# A nanobody against a PspA/IM30 family protein

The starting design was a 121-residue nanobody set against a helical surface of a PspA/IM30 family protein from Desulfatitalea. Every structure here was computed, and every effect on binding is a prediction rather than a measurement.

Target sequence: MGIMTRIIRLWKADVHGVMDQLEDKSLLLKQCLREMESSLKQKQSHLEHVRRTSEQLRNDLAARGKEQDRLETDLALAVRKEKDDIAKLLIRKQFALKTDADRLDRQLVQLEEEHNRLSHLLQQQQSQYDQLKIKTAAYHRQAEQQAANPMDDLTYESTSAQAPTEEEVELELLRYKETAAQGGAA

Starting nanobody: EVQLVESGGGLVQAGGFLRLSCELRGSTFSLFAMAWFRQAPGKEREFVAGMDSNGDSKEFVKGRFTISRDNAKSTVYLQMSSLKPEDTAIYFCARLPYRSIRDSESGVDYWGRGTQVTVSS

In silico complex, binder last:
């Protein structure tokens, strides 16, 4: 069950006027925000790992390029000196180097694609977290105002069915997108 | 020692044309992807165009800038057309670590010294 799904459920429970225990709901909402922050930090750590691995592969690939430059220089000399046995050895080293460099190059391309994907995902999730943090702060201010003005209004109107807010609709859309992405749907 | 020698920069009026050249010395040119980057004053260096060792290209300024390479001359070119004042920058030639195009500054193995392109309005 995704974090967004849990937050949407908590938000729906509050909208239906179940605020008898503001401290309990405030604590649960803060816990959900901490879980979102932890998930973001894990994704940030994963992105940093991909960045570091990509940097290591770039350095390894650059080293292979420099070795290729050296082998080409040595091969040209061996050919000029008519050292055919040495030239053949250098050619075999060039083939082995090419195979290794081609493998590293493919791995680096894959990591660069993963970095781009993770960067976009992280940016989207950071934006969702920031929006929810703002909405949550507004909710806590509203709850504090209701606690400050509670007993002067002796109305019988306890709870009523309420239409979803625009924020709830947007959160449900985000939950649907998260579920579709995790289930292999775009 | 690997060296990148750029030429072809200069002052040109808006709507004009320039062809930048970059010769790679001290390396097996045909094995490496090559790229052009640019840096306008006060801005970060950005990718302009790249060409892999097979001749496939990636161009950020599509339709106006075209990259090409001549393996016999160990030279990569950037043909710039329909130049605009916002194209004013120092243009840098880059050799990438191997065959594939890298479009980030951190993916560059060797940099040229750069050549200034100034487009007057």
């Amino acid at each position: 069950m995704g974090i967004m799904t849990r937050i949407i459920r908590l938000w729906k429970a509050d909208v239906h006027g179940v605020m008898d225990q503001l401290e309990d709901k405030s604590l649960l909402l803060k816990q959900c925000l901490r879980e979102m922050e932890s998930s973001l930090k894990q994704k940030q750590s994963h992105l940093e790992h991909v960045r570091r691995t990509s940097e290591q592969l770039r350095n390894d690939l650059a080293a292979r390029g420099k070795e290729q430059d050296r082998l080409e220089t040595d091969l040209a000399l061996a050919v000029r000196k008519e050292k055919d046995d040495i030239a053949k050895l250098l050619i075999r080293k060039q083939f082995a180097l090419k195979t290794d460099a081609d493998r590293l190059d493919r791995q680096l391309v894959q990591l660069e694609e993963e970095h781009n994907r993770l960067s976009h995902l992280l940016q989207q999730q950071q934006s969702q977290y920031d929006q929810l943090k703002i909405k949550t702060a507004a909710y806590h201010r509203q709850a504090e105002q209701q606690a400050a003005n509670p007993m002067d209004d002796l109305t019988y109107e306890s709870t009523s069915a309420q239409a979803p807010t625009e924020e709830e609709v947007e959160l449900e859309l985000l939950r649907y997108k998260e579920t579709a992405a995790q289930g292999g749907a775009a | 020692e690997v060296q990148l020698v750029e030429s072809g920069g200069g002052l040109v009026q808006a709507g004009g044309f320039l062809r930048l050249s970059c010769e790679l010395r001290g390396s097996t040119f045909s094995l490496f992807a090559m790229a052009w980057f640019r840096q306008a004053p006060g801005k970060e260096r950005e990718f302009v165009a790249g060409m892999d060792s097979n001749g496939d290209s990636k161009e950020f300024v599509k339709g106006r800038f075209t990259i090409s390479r001549d393996n016999a001359k160990s030279t990569v070119y950037l043909q710039m057309s329909s130049l605009k004042p916002e194209d004013t920058a120092i243009y840098f030639c880059a050799r990438l670590p191997y065959r594939s195009i890298r479009d980030s500054e951190s993916g560059v193995d060797y940099w040229g010294r750069g050549t200034q392109v100034t487009v007057s309005s």

Residues are numbered sequentially along each chain, not by an antibody scheme, and mutations always refer to the binder. In CDR1, S27 hydrogen-bonded to target D69, while L31 and F32 rested against target Q68 and G65. CDR3 supplied the remaining contacts. Its R95, R99 and R102 formed salt bridges with acidic target residues, S100 hydrogen-bonded to target D105, and P97 and Y98 lay against target L61 and its neighbors. This design served as the first lead.

1. R102K replaced an arginine that formed salt bridges with target D105 and E112 and leaned on target L108. The design ranked lower and could not be placed reliably. Lysine keeps the charge, so arginine's longer reach and broad guanidinium group probably mattered.

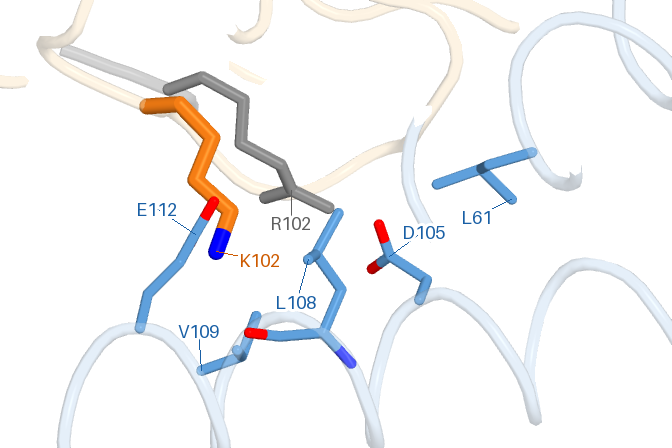
R102K overlaid on the earlier pose near target D105, L108 and E112, with the old side chain gray, the new one orange and target residues blue. Only one of the repeated predictions is pictured each time, with dashes for its possible hydrogen bonds; the text follows the consensus of the predictions, so the two can differ.

2. Y98K changed a tyrosine that nestled among target L61, A101, D102 and D105 and hydrogen-bonded to D102. The calculation strongly disfavored it, and the pose became uncertain. Despite the nearby acids, a flexible cation apparently could not replace the broad aromatic ring.

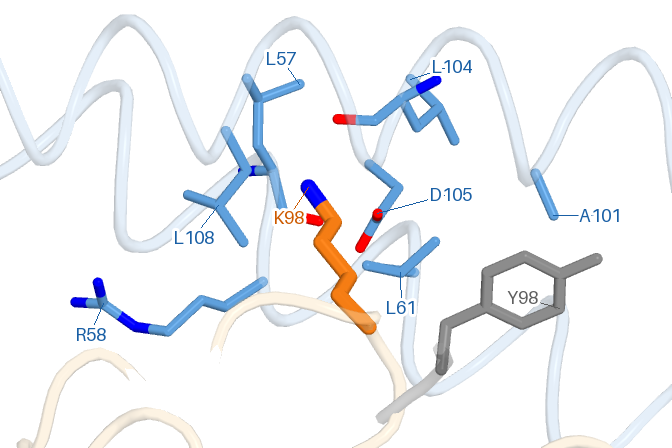
Y98K overlaid on the earlier pose, with target L61, A101 and D105.

3. F32R+R95H+S106F altered the binder's contact with target G65, its salt bridge to target D69 and a faint contact with target R58, respectively. This design ranked lower, with no dependable pose. Histidine is mostly neutral and would poorly replace the salt bridge, but any of the mutations could have been responsible.

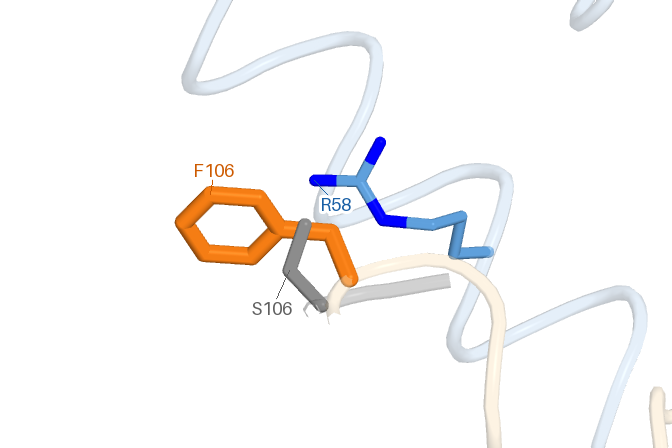
S106F overlaid on the earlier pose beside target R58.

4. T28K replaced a CDR1 threonine that only grazed target D69 and E72. The calculation favored it, and it became the current lead. The lysine lay against target E72, suggesting that a longer, positive side chain suited this acidic patch, although no salt bridge was modelled.

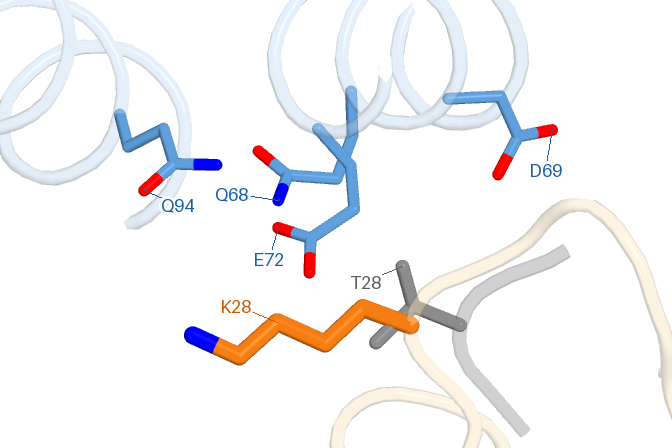
T28K with target Q68, D69 and E72.

5. G26P+G107L replaced binder glycines that brushed target D69 and R58, respectively. The pair ranked below the current lead. P26 made no steady contact, L107 stayed marginal, and the pose shifted. Binder F32 gained a contact with target Q68, but S27 and Y98 lost their hydrogen bonds and P97 left target L61. Proline may have constrained CDR1, though its effect was not isolated.

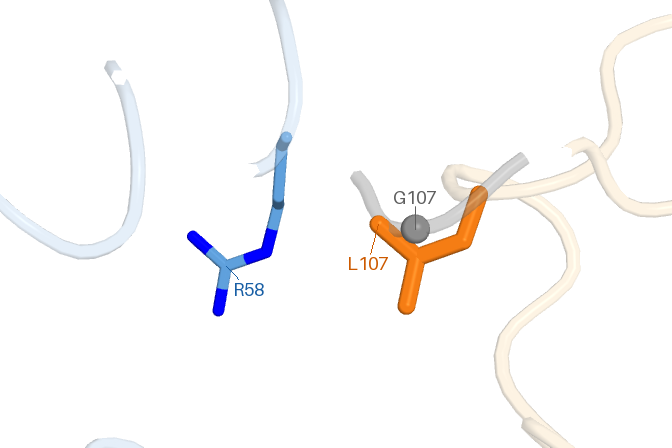
G107L beside target R58.

6. Y98L+S100P+S106D changed the tyrosine lying on target L61, the serine bonded to target D105 and the serine skimming target R58. The design ranked far lower, and its placement was unreliable. Losing the ring was a plausible cause, as with Y98K, but proline could also have distorted CDR3.

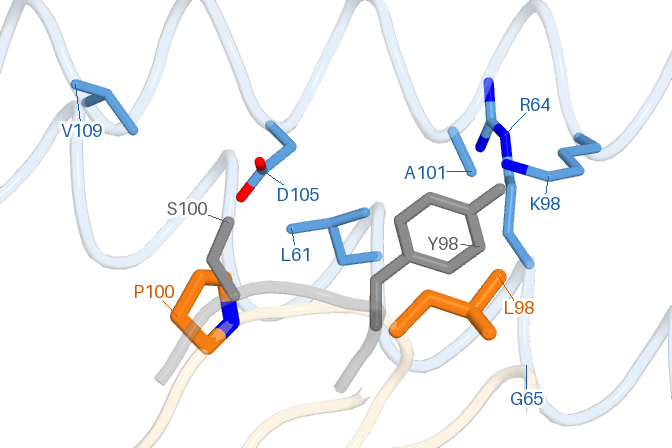
Y98L+S100P with target L61, A101 and D105.

7. F32Y added a hydroxyl to the ring resting on target G65. It was strongly disfavored by the calculation. The tyrosine hydrogen-bonded to target D69 and to the backbone of target G65, so the contacts did not explain the result. Extra hydrogen bonds are no guarantee of a better design.

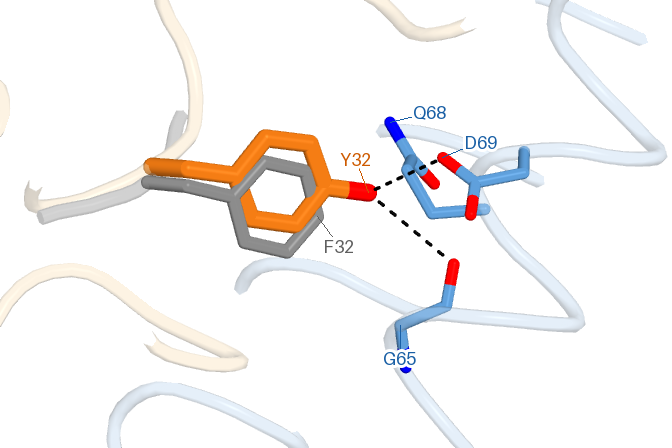
F32Y with target G65, Q68 and D69.

8. G107W put a large ring in place of the glycine that brushed target R58. The ranking was essentially unchanged, and the current lead stayed. The tryptophan lay against target R58 and L108, and binder L31 reached target K98, but binder R102 lost its contact with L108. The gains and the loss may have canceled.

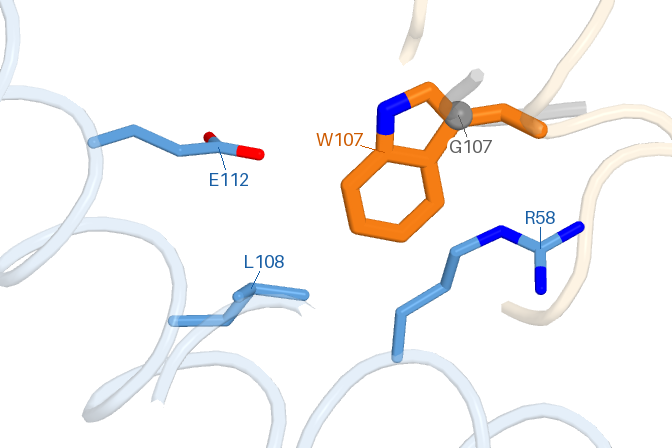
G107W with target R58, L108 and E112.

9. S100M+S106Y replaced the serines that hydrogen-bonded to target D105 and skimmed target R58. The calculation disfavored the pair. M100 rested on target D105, Y106 on target R58 and binder L31 on target K98, while binder Y98 lost its contacts with target A101 and D102. The added bulk may have unseated that tyrosine.

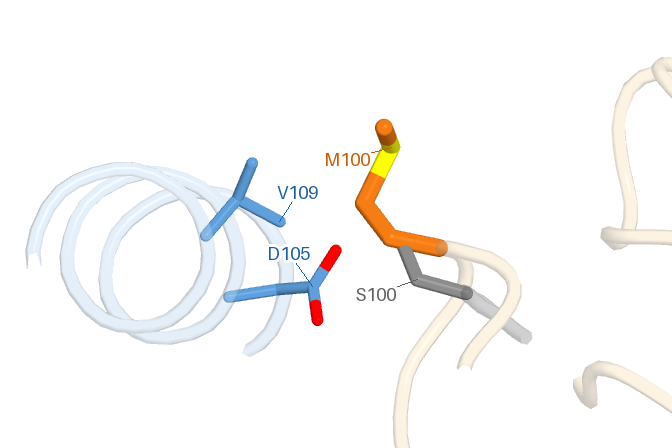
S100M with target D105 and V109.

10. Y98N+S100Y+D109F changed binder residues touching target L61 and its neighbors, target D105 and target A62, respectively. This combination ranked far lower and gave no trustworthy pose. Asparagine can hydrogen-bond but covers much less surface than tyrosine. That fitted the earlier replacements of Y98, although the other mutations may have contributed.

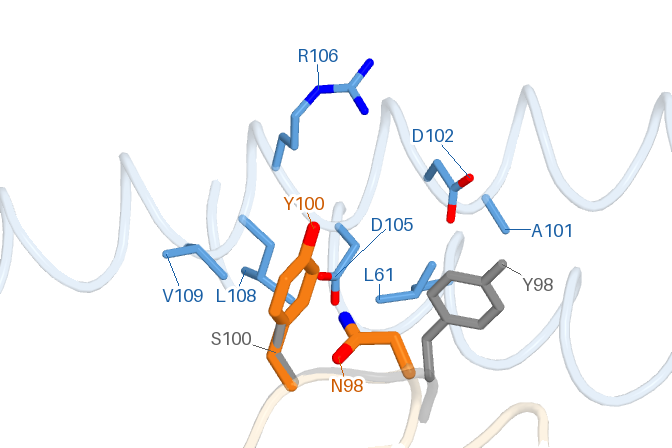
Y98N+S100Y overlaid on the earlier pose, with target L61, A101, D102 and D105.

11. R99G removed an arginine that formed a salt bridge with target D102 but also lay near the positive target K98. The design ranked about level with the current lead and did not replace it. Glycine only grazed target D105, and binder Y98 lost its hydrogen bond to target D102. Relief of the repulsion may have offset the lost attractions.

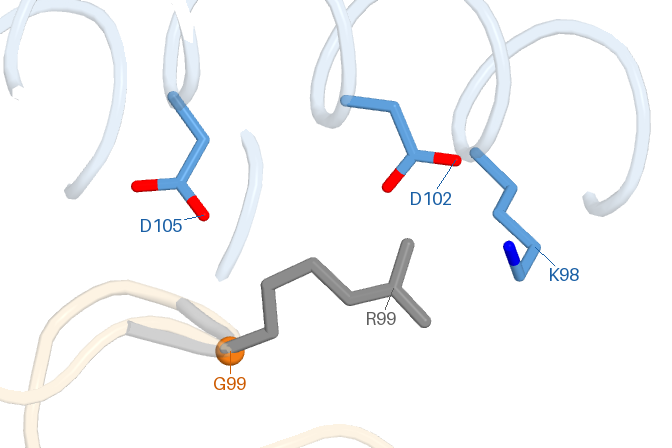
R99G with target K98, D102 and D105.

12. R102K was made again, now alongside binder K28, replacing the arginine that bridged target D105 and E112 and touched target L108. It ranked lower here too. This time the model showed lysine keeping only the salt bridge to target E112. Binder L31 gained target K98, but K28 lost target E72 and Y98 lost target D102. Arginine's ability to span both acids probably steadied the wider interface.

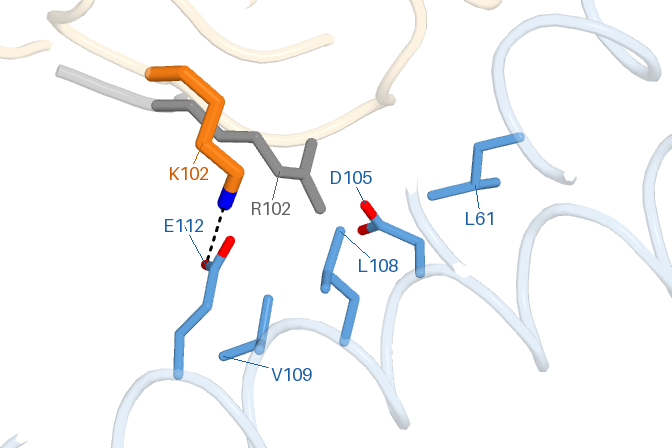
R102K with target D105, L108 and E112.

13. F32E+G107W changed the ring on target G65 and the glycine near target R58. The calculation strongly disfavored this design and could not settle on a pose. Because G107W alone had been neutral, F32E was the likelier cause. It removed an aromatic surface and added negative charge near target D69.

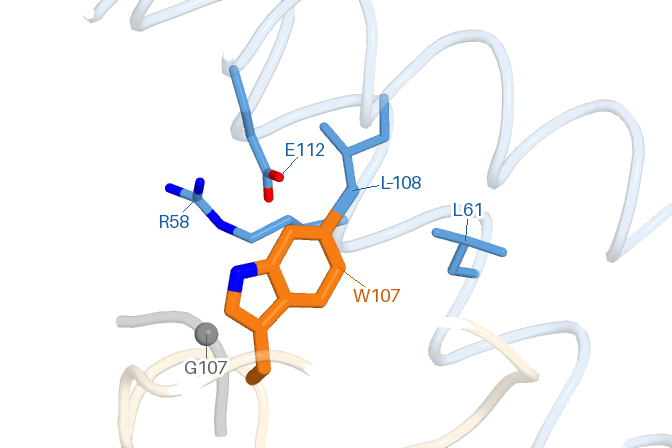
G107W with target R58, L61 and L108.

14. S27G+P97I replaced the serine bonded to target D69 and the proline touching target L61. The pair ranked higher and became the current lead, retaining K28. I97 lay against both target R58 and L61. G27 made only faint contacts, but binder K28 gained a backbone hydrogen bond to target D69 and a salt bridge with target E72, and binder L31 reached target K98. Glycine may have let CDR1 settle while isoleucine added nonpolar contact, though neither was tested alone.

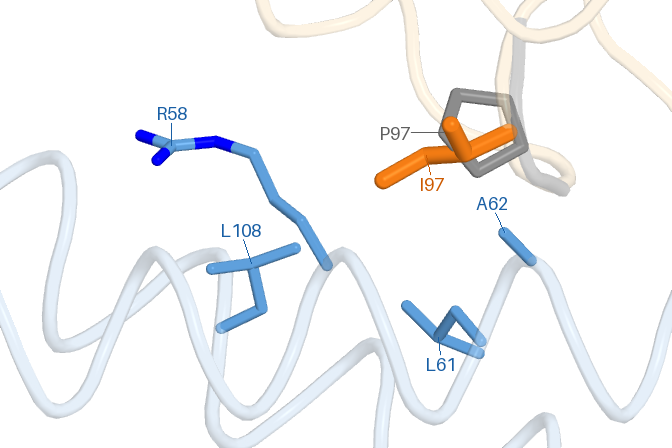
P97I with target R58, L61 and A62.

15. G27Y+R95L+S100Y changed the glycine near target D69 and E72, the arginine paired with target D69 and the serine bonded to target D105. The design ranked far below the current lead, without a reliable pose. The lost salt bridge and crowding by either tyrosine were plausible causes that could not be separated.

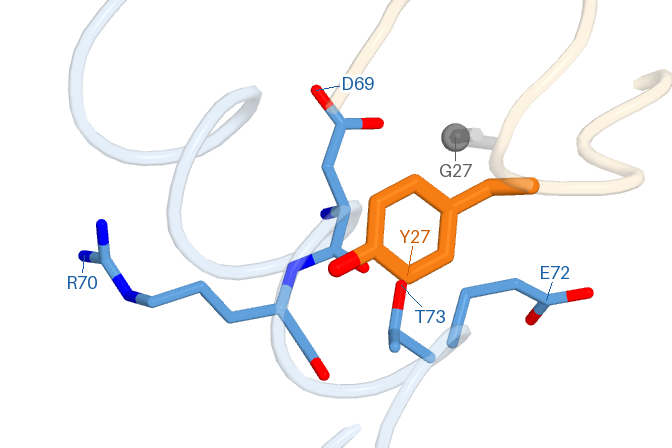
G27Y overlaid on the earlier pose, with target D69, E72 and T73.

16. F32Y+R99Q+D109L changed the ring on target G65, the arginine between target K98 and D102, and an aspartate that by now only brushed target A62. The calculation favored this design, making it the current lead. L109 lay along target A62, G65 and K66, Y32 rested on target G65 and Q68, and Q99 made only slight contact. Binder Y110 gained a hydrogen bond and close contact with target D69, while S100 lost its bond to target D105. Leucine probably suited the small residues on this helix face, but no mutation could take sole credit. F32Y had been strongly disfavored alone, so its effect may depend on its surroundings.

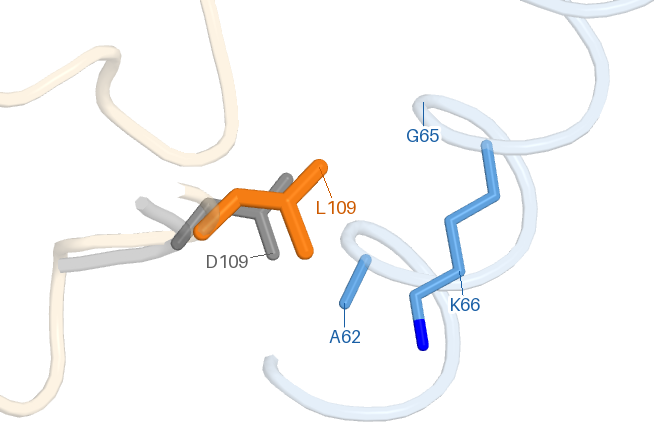
D109L with target A62, G65 and K66.

Design 16 was the best overall. It carried S27G+T28K+F32Y+P97I+R99Q+D109L, ranked far higher than the start and had a confidently predicted interface.

Final nanobody: EVQLVESGGGLVQAGGFLRLSCELRGGKFSLYAMAWFRQAPGKEREFVAGMDSNGDSKEFVKGRFTISRDNAKSTVYLQMSSLKPEDTAIYFCARLIYQSIRDSESGVLYWGRGTQVTVSS

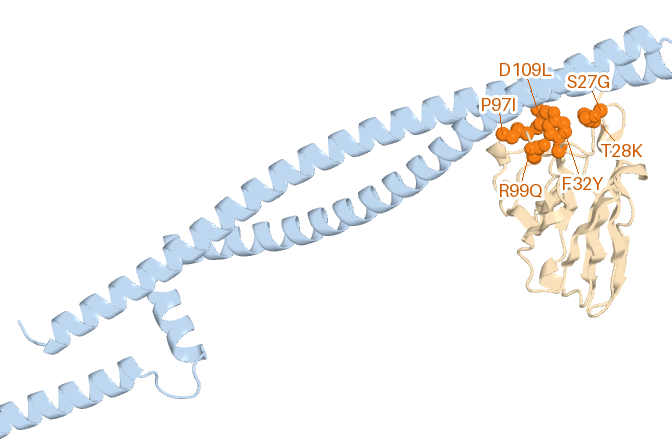
The final complex, with the target pale blue, the binder pale orange and the side chains that differ from the start as orange spheres.

Against this target, the predictions favor positive side chains facing the acidic patches, with aromatic and aliphatic ones covering the helical surface between them. The clearest preferences are for binder tyrosine at 98, against target L61, A101, D102 and D105, arginine at 102, spanning target D105 and E112, and lysine at 28, beside target E72. Binder R95 and Y110 engage target D69, although neither was changed alone.

With evidence only from combined mutations, the predictions also favor a binder with glycine at 27, isoleucine at 97 against target R58 and L61, and leucine at 109 along target A62, G65 and K66. Binder position 32 appears to suit an aromatic ring over target G65, with tyrosine succeeding only in the final combination. Position 99, near target K98, does not appear to need a charge.

The predictions argue against replacing binder Y98, swapping R102 for lysine or placing an acid at 32. Bulky residues at binder positions 100 and 106 appeared only in lower-ranked combinations, and bulk at 107 brought no gain.